# Interface edits in a minibinder against a DUF6314 protein

## The target and its site

The target was a DUF6314 domain-containing protein from Chishuiella changwenlii. Its site lay mostly on β-strands, where aromatic and aliphatic side chains formed a hydrophobic surface accompanied by lysines and acidic loop residues. All structures described here were computed, and each effect on binding reflects a calculated assessment of the interface rather than a measurement.

Target sequence: MYTNKPILSFLLGDWTIYREIYSDELLSGQAEGYVTFEESESNSLSYTEKGETYFFDIKKLIPFQKKFLYEFSLDTLTVYFADGVDNGKIYQHYALEDFQNKKVESSEKHFCGNDIYQSYYVIKSDEEFFMKTIINGPKKNFIIDTLFEKVI

Starting binder, a helical protein of 94 residues: MPEYQIETAEDAKDVIYQALKLLRSFAISSGEQTASSNASELLDALDNLPDDSERVRRLIRRTLRNIYRFARRYPDFASDPDLQALLRALRRAA

Structure prediction before any mutation:
């Protein structure tokens, strides 16, 4: 049933973001920005984020841009890097059945060197969702919390 | 803009530390996971680094390689004044 992708319709459009970055459980940075999901061919969304992150320990405001491709199949969502060094590689993979419960967790871990990436979405309302990325390395751990609010 | 001097192993470790923290912050902000992971690995190597001058120079060279690789794709990082001051010191000590 190809019309049963409510998460695609939910994501489509413009969002503001607020982001917190934790390093070993201590708040190390905060960001503000914008995200746009735009339709593309093959049942996909182009994700573009732009903003600025302030890192407390270096006292520096760092602008950022990042692109992903969200590709929806019958039962999965695959997120690909769409810019940067890893362009074209898979970042995250999710089972779509979990979106029915308004909480979507990564169905598998992504490995980058010795670091393990896990992420999940929590849908708060029709206009708000939360994304948490957990990065576990041998001696360093990061958590990236992003709050998305719909721009109407 | 500060100028950094590397006259001791401790000076070198401080400059390496600041350069790697800057690199990792830009990498995290830009969602560059490989660059971030590599910066963390080098920071760990720095924590365990003996005061041997050849091992210090080897870590400087590894740090410079990672900085240049990232900077080729990220002009805001490449042109950052703090980075440029750190690079001048690291290149002299390499």
């Amino acid at each position: 049933m190809y019309t049963n992708k409510p998460i695609l319709s939910f994501l489509l459009g413009d969002w503001t973001i607020y982001r917190e970055i934790y390093s070993d459980e201590l708040l190390s940075g905060q960001a503000e920005g914008y995200v746009t999901f735009e339709e593309s061919e093959s049942n996909s969304l182009s994700y573009t984020e732009k903003g600025e992150t302030y890192f407390f320990d270096i006292k520096k405001l760092i602008p950022f841009q990042k692109k992903f491709l969200y590709e929806f199949s019958l039962d999965t969502l695959t997120v690909y890097f769409a810019d940067g060094v890893d362009n074209g590689k898979i970042y995250q993979h999710y089972a779509l059945e979990d979106f029915q419960n308004k909480k979507v967790e990564s169905s598998e871990k992504h490995f980058c060197g010795n670091d393990i990436y896990q992420s999940y979405y929590v849908i708060k309302s029709d206009e708000e969702f939360f994304m948490k990325t957990i990065i576990n390395g041998p001696k360093k751990n990061f958590i990236i919390d992003t709050l998305f609010e719909k721009v109407i | 803009m500060p100028e950094y001097q590397i006259e001791t192993a401790e000076d070198a470790k401080d400059v390496i530390y600041q350069a790697l923290k800057l690199l990792r912050s830009f990498a995290i902000s830009s969602g560059e996971q490989t660059a971030s992971s590599n910066a963390s690995e080098l920071l760990d190597a720095l924590d365990n680094l003996p005061d041997d001058s050849e091992r210090v120079r080897r870590l400087i060279r590894r740090t410079l390689r990672n900085i240049y690789r990232f900077a080729r794709r990220y002009p805001d990082f490449a042109s950052d004044p703090d980075l440029q001051a750190l690079l001048r010191a690291l290149r002299r000590a390499a």

The binder's first helix lay across target Ile21, Phe55, Ile62 and Phe142, while its second reached target Tyr117, Asp115 and Lys139. Each trial edited the running best, and its edits were carried forward only if the variant ranked higher.

## The first two helices and their connecting loop

Trial 1, S30A/D44A, ranked far below the starting design. Binder Ser30, at the end of helix 1, had only grazed target Phe64, Gln65 and Lys66, whereas binder Asp44 in helix 2 had formed a salt bridge with target Lys139. The variant could not be placed reliably on the target. Losing either polar group may have contributed.

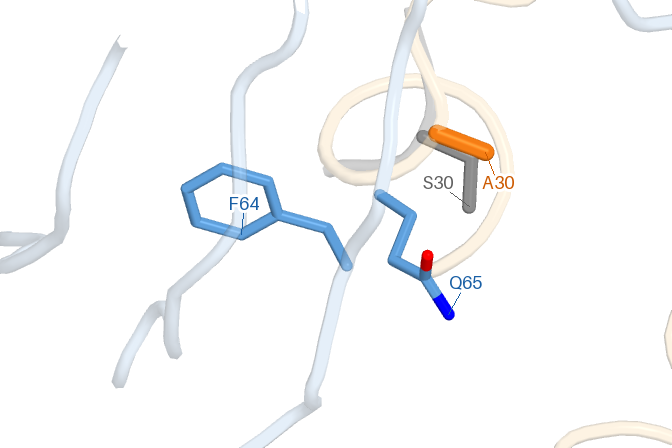
S30A overlaid on the earlier pose near target Phe64 and Gln65, with the old side chain in gray, the new in orange and target residues in blue. Each close-up shows one of several predicted models, with close polar atoms joined by dashes; the description keeps to bonds found in a majority of the models.

I28F/S29F, in trial 2, also ranked far worse. In helix 1, binder Ile28 had packed against target Ile21, Phe55 and Phe142, and binder Ser29 had hydrogen-bonded to target Thr53 and the Ile62 backbone. No dependable binding arrangement emerged. The rings were probably too bulky for this close-fitting face, despite its hydrophobic character.

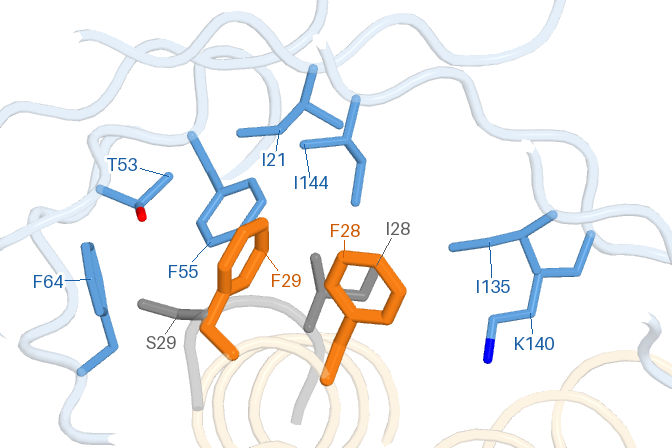
I28F/S29F among target Ile21, Thr53, Phe55 and Phe64.

Trial 3 introduced E32M/R73F and ranked about level with the start, so it was not retained. Binder Glu32, in the connecting loop, had hydrogen-bonded to the backbone of target Val85, which binder Arg73 in helix 3 also touched. The variant bound in a different pose, with Met32 against target Leu61 and Phe73 against target Leu27, Gln30 and Phe56. Its ranking therefore said little about how these side chains suited the original site.

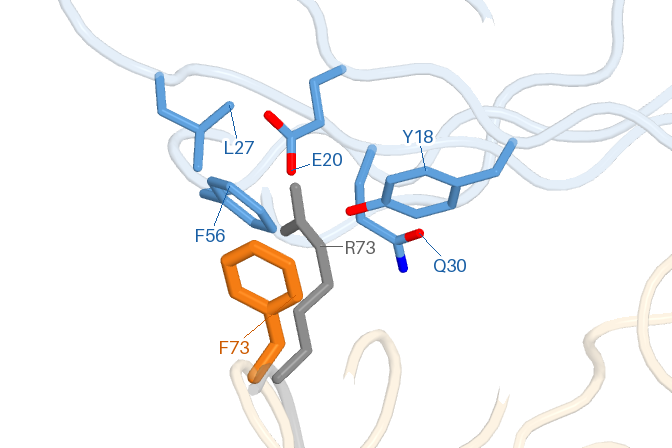
R73F near target Leu27, Gln30 and Phe56, with the old binder overlaid on the new pose.

With I28V/R73K, trial 4 ranked far lower. Valine shortened the side chain facing target Ile21, Phe55 and Phe142, and lysine replaced the arginine beside target Val85. Although both edits were conservative, the binder's placement became uncertain. Together with trial 2, this suggested that binder position 28 needed a precise fit, though neither trial isolated it.

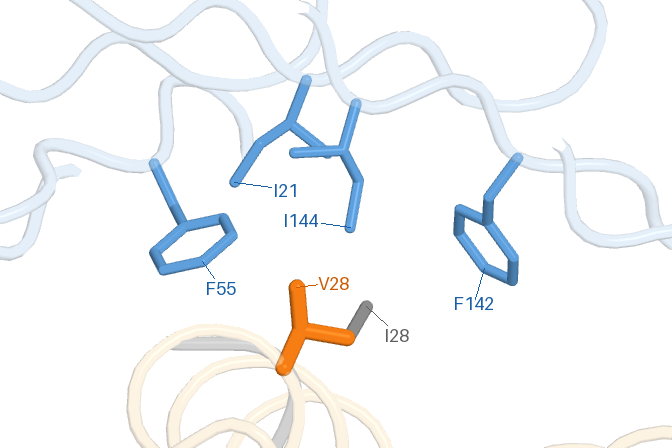
I28V superimposed on the earlier pose, with target Ile21, Phe55, Phe142 and Ile144.

Trial 5, E32N/Q33E, ranked worse. The shorter binder Asn32 lost the hydrogen bond to target Val85. At the start of helix 2, binder Gln33 had rested against target Phe81, Tyr91, Cys112 and Tyr117; glutamate kept only the Cys112 and Tyr117 contacts and added a hydrogen bond to target His110. Binder Ser36 also gained one to target Lys140, but these additions apparently did not offset the losses or the cost of a charge in largely nonpolar surroundings.

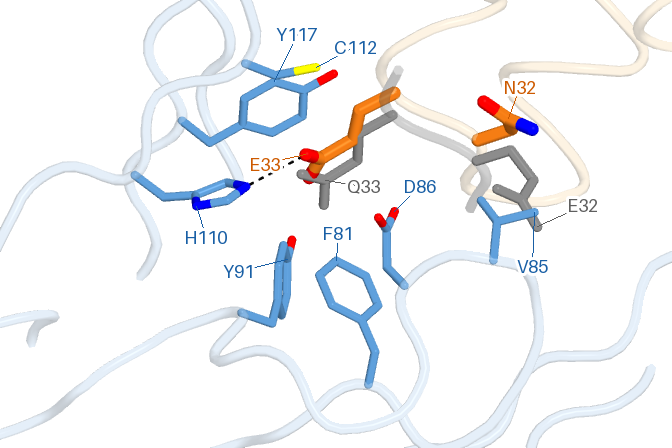
E32N/Q33E with target Phe81, Val85, Tyr91, His110, Cys112 and Tyr117.

The helix 1 edits K21R/L22K ranked far lower in trial 6. Binder Lys21 had formed a salt bridge with target Asp57, and binder Leu22 had lain against target Lys60. The variant yielded no trustworthy pose. Arginine preserved the charge at position 21, so repulsion between the new lysine and target Lys60 was one plausible cause.

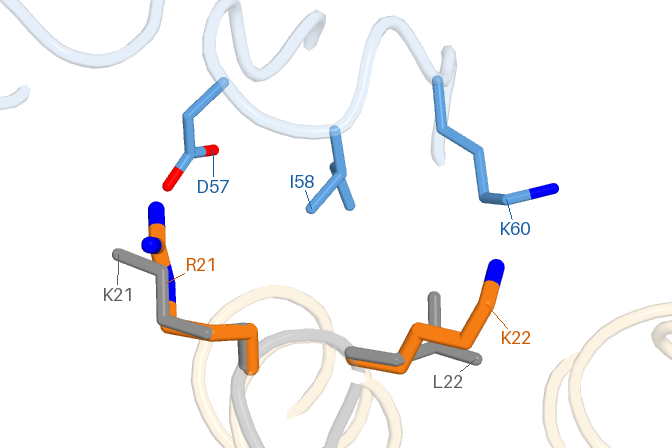
K21R/L22K overlaid on the earlier pose beside target Asp57, Ile58 and Lys60.

In trial 7, S30N/S37H ranked higher and became the running best. Where serine had made little contact, binder Asn30 hydrogen-bonded to the backbone of target Pro63 and Gln65 and packed against Phe64. Its amide, both a donor and an acceptor, was chemically suited to an exposed strand backbone. In helix 2, binder His37 kept the serine's hydrogen bond to target Asp115 and added packing there. Together these gains seemingly outweighed the contacts lost between binder Ile28 and target Phe55 and between binder Ser29 and target Ile62.

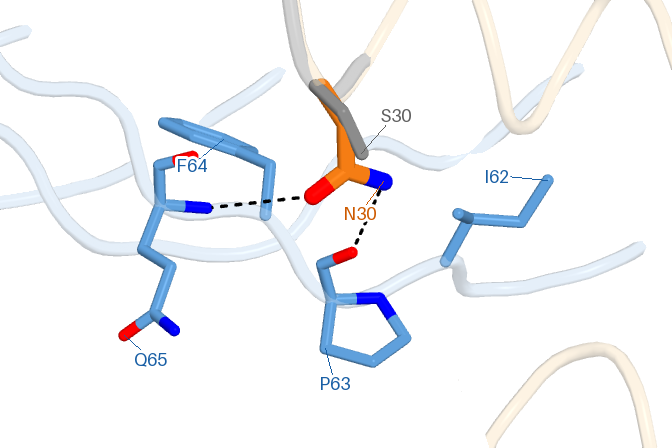
S30N alongside target Ile62, Pro63, Phe64 and Gln65.

## The hydrophobic face and its surroundings

Added to that design, S25A/F26Y ranked far higher in trial 8 and was carried forward as well. The partners of these helix 1 positions stayed the same: binder residue 25 met target Phe55, and binder residue 26 met target Ile62. The contacts thus did not explain the gain. Alanine may have stabilized the helix and suited the nonpolar ring better than serine, but the tyrosine could also have been responsible.

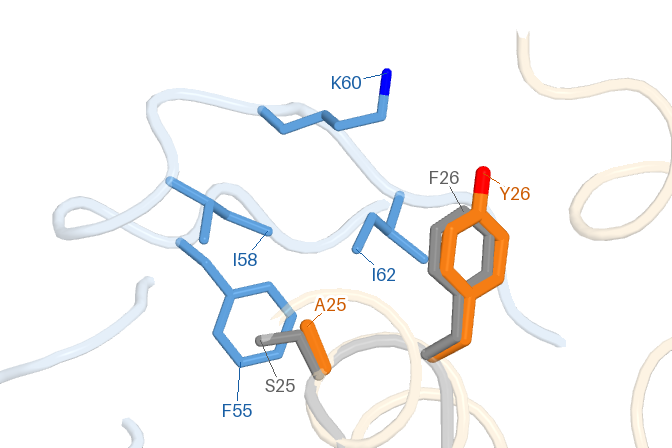
S25A/F26Y with target Phe55, Ile58, Lys60 and Ile62.

Trial 9, A25I/E41P, ranked far worse than this new running best. Binder Ile25 reached target Ile58 and Ile62 as well as Phe55, while Pro41 lost the glutamate's contact with target Lys139. New contacts formed around target Gly84 to Asp86, but binder Leu22, Arg24 and His37 lost their packing against target Lys60, Phe142 and Asp115, respectively. The larger side chain may have shifted helix 1, and proline, which lacks a backbone NH, may have disrupted helix 2.

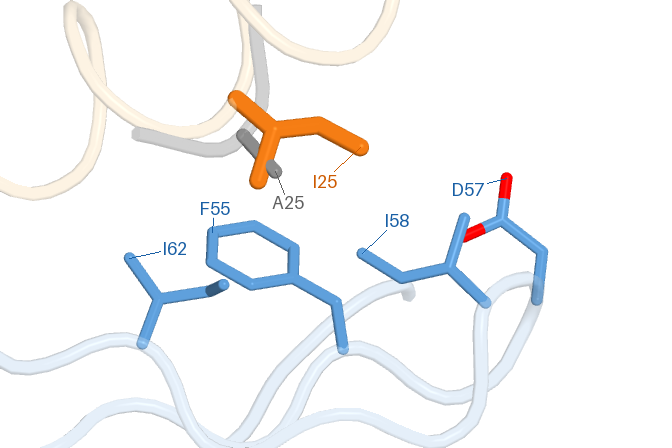
A25I among target Phe55, Asp57, Ile58 and Ile62.

M1V/A39V ranked lower in trial 10. Neither the binder's first residue nor position 39 in helix 2 touched the target consistently, before or after. Elsewhere, the salt bridge to target Asp57 and the hydrogen bond to target Val85 disappeared, while contacts with target Ile58 and Lys140 appeared. The effect was presumably indirect, perhaps reflecting valine's poorer fit to a helix.

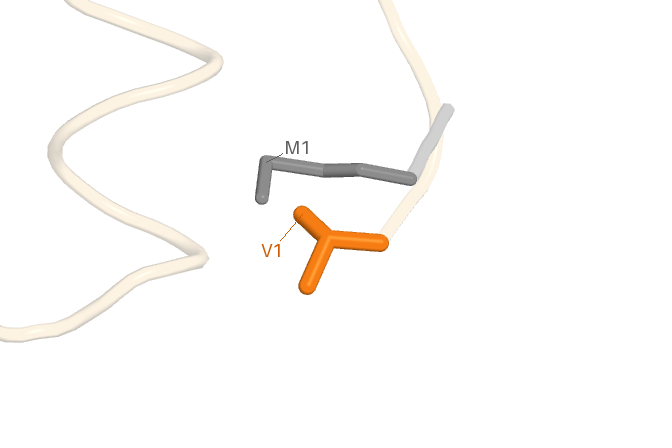
M1V, with no target residue near enough to be drawn.

Trial 11 combined S29N/D82F and ranked far lower. Binder Asn29 kept the serine's contacts with target Thr53 and Phe55, adding packing against Phe64 and hydrogen bonds to the Ile62 and Pro63 backbone. In helix 5, binder Phe82 touched target Lys60 but could not replace the aspartate's salt bridge. Losing that charge pair was a plausible cause, although crowding at position 29 could not be excluded.

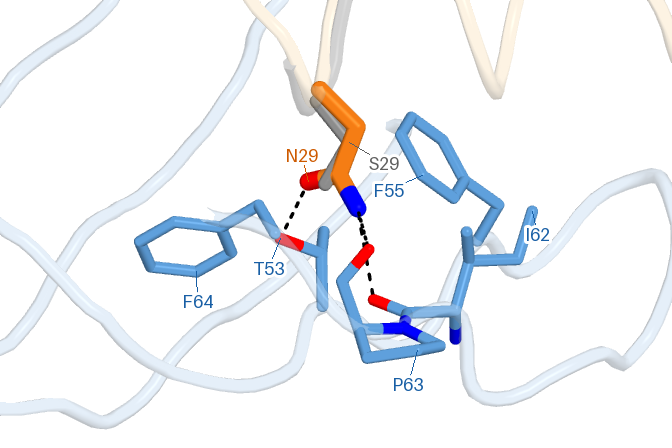
S29N with target Thr53, Phe55, Ile62, Pro63 and Phe64.

## The charged margins of the site

For L22F/D80N, in trial 12, the ranking was again far worse. Binder Phe22 retained the contact with target Lys60 and added Ile58, while the neutral Asn80, in a binder loop, gave up a salt bridge to Lys60. Binder Tyr26 gained packing against target Pro63, and binder Glu32 lost its hydrogen bond to target Val85. As in trial 11, extra packing seemed unable to compensate for removing an acid beside this lysine.

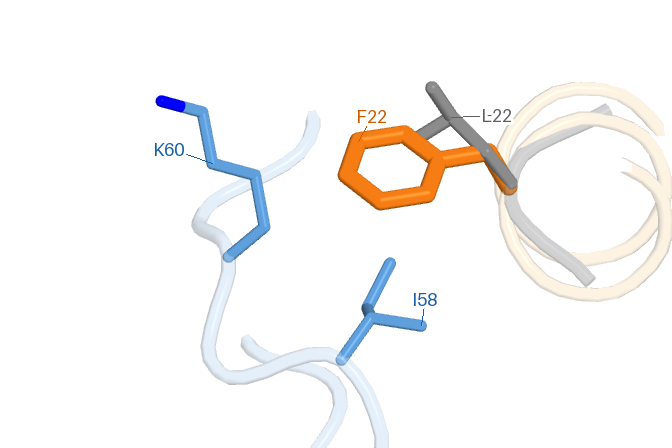
L22F next to target Ile58 and Lys60.

S40E/D44W left the ranking essentially unchanged in trial 13 and was not kept. In helix 2, binder Glu40 packed against target Lys140 and Phe142, which serine had scarcely reached. Binder Trp44 still lay against target Lys139, without a salt bridge. Binder Arg24 left target Phe142 and replaced binder Lys21 as the partner of target Asp57. Gains and losses may have cancelled, and the charge at position 44 appeared replaceable in this setting.

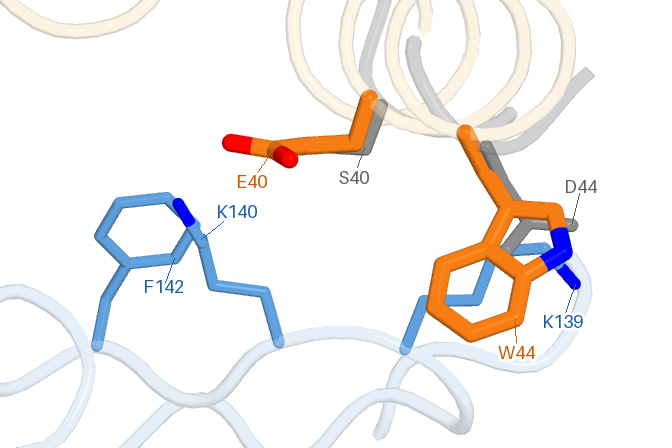
S40E/D44W beside target Lys139, Lys140 and Phe142.

Trial 14, S40I/E41F, ranked far below the running best. Binder Ser40 had skimmed target Lys139, Lys140 and Phe142, and binder Glu41 had rested against Lys139. No reliable complex was predicted afterwards. Exchanging both polar residues for hydrophobic ones probably made a poor match for this lysine-rich margin.

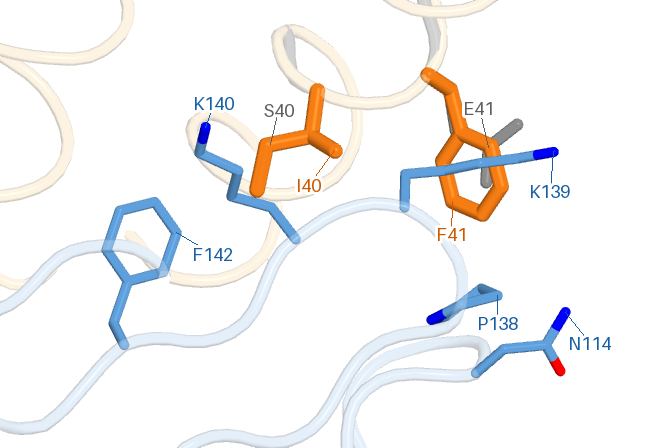
S40I/E41F overlaid on the earlier pose near target Asn114, Pro138, Lys139, Lys140 and Phe142.

With G31E/D44A, trial 15 ranked lower. Binder Gly31 had only brushed target Lys66, whereas glutamate packed against Lys66 and Phe68, and neighbouring binder Glu32 gained a salt bridge to that lysine. Binder Ala44 still touched target Lys139 but lost the charge pairing, and binder Ile28 parted from target Ile21. These losses, or the removal of glycine's backbone freedom from the loop, may have outweighed the new contacts.

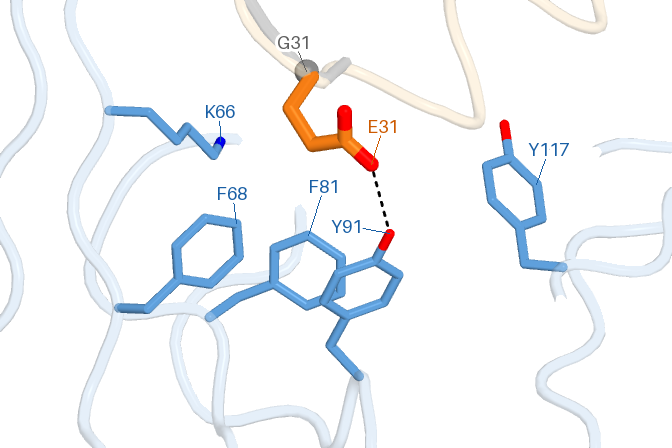
G31E with target Lys66, Phe68, Phe81, Tyr91 and Tyr117.

Trial 16, K21N/H37K, ranked far worse. Binder Asn21 lost the salt bridge and hardly reached target Asp57 or Ile58. Binder Lys37 lay against target Cys112 and Gly113, abandoning the histidine's hydrogen bond to Asp115 despite its complementary charge. Binder Ser29 regained its bond to the target Ile62 backbone, while binder Arg24 left target Phe142. Disengaging from both aspartates probably explained the decline.

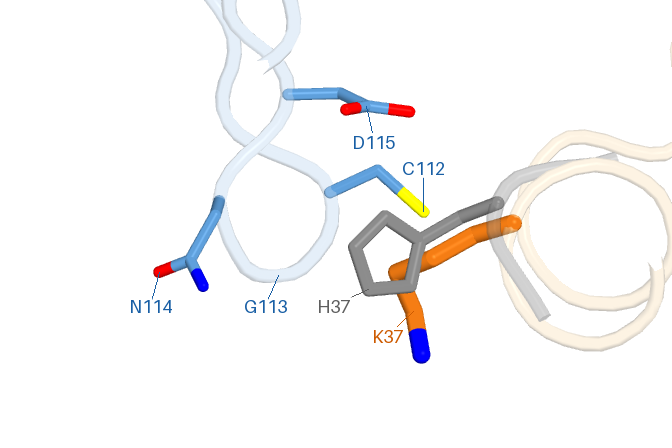
H37K near target Cys112, Gly113, Asn114 and Asp115.

## The interface as a whole

The best design overall came from trial 8 and carried S25A/F26Y/S30N/S37H. It ranked far higher than the start, and its interface was predicted with confidence.

Final sequence: MPEYQIETAEDAKDVIYQALKLLRAYAISNGEQTASHNASELLDALDNLPDDSERVRRLIRRTLRNIYRFARRYPDFASDPDLQALLRALRRAA

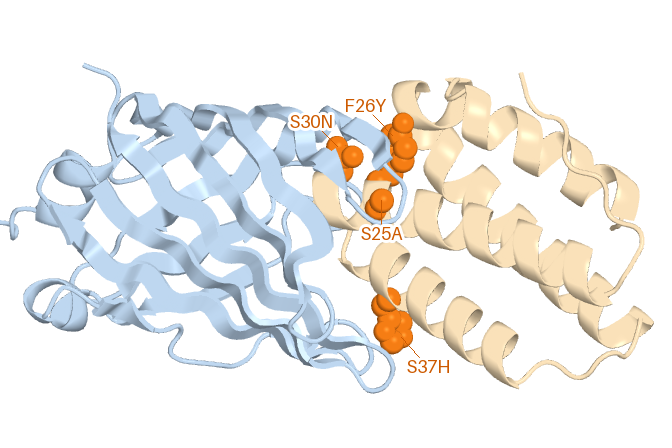
The final complex, with the target in pale blue, the binder in pale orange and side chains differing from the start as orange spheres.

The predictions favored a closely fitted first helix, with small binder residues Ala25 and Ser29 against target Phe55, Tyr26 against target Ile62, and Ile28 among target Ile21, Phe55 and Phe142. Around it they favored hydrogen-bonding side chains: binder Asn30 at the backbone of target Pro63 and Gln65, Glu32 at target Val85, neutral Gln33 between target His110 and nearby aromatics, and His37 at target Asp115. At the margins they favored complementary charges, particularly binder Lys21 opposite target Asp57 and binder Asp80 and Asp82 opposite target Lys60. Position 44 appeared more tolerant.

Because the edits came in pairs, these preferences for single positions remained inferences. The predictions argued against enlarging binder positions 25 and 29, resizing Ile28, placing proline or a hydrophobic pair in helix 2 beside the target's lysines, and trading the acids near target Lys60 for additional packing.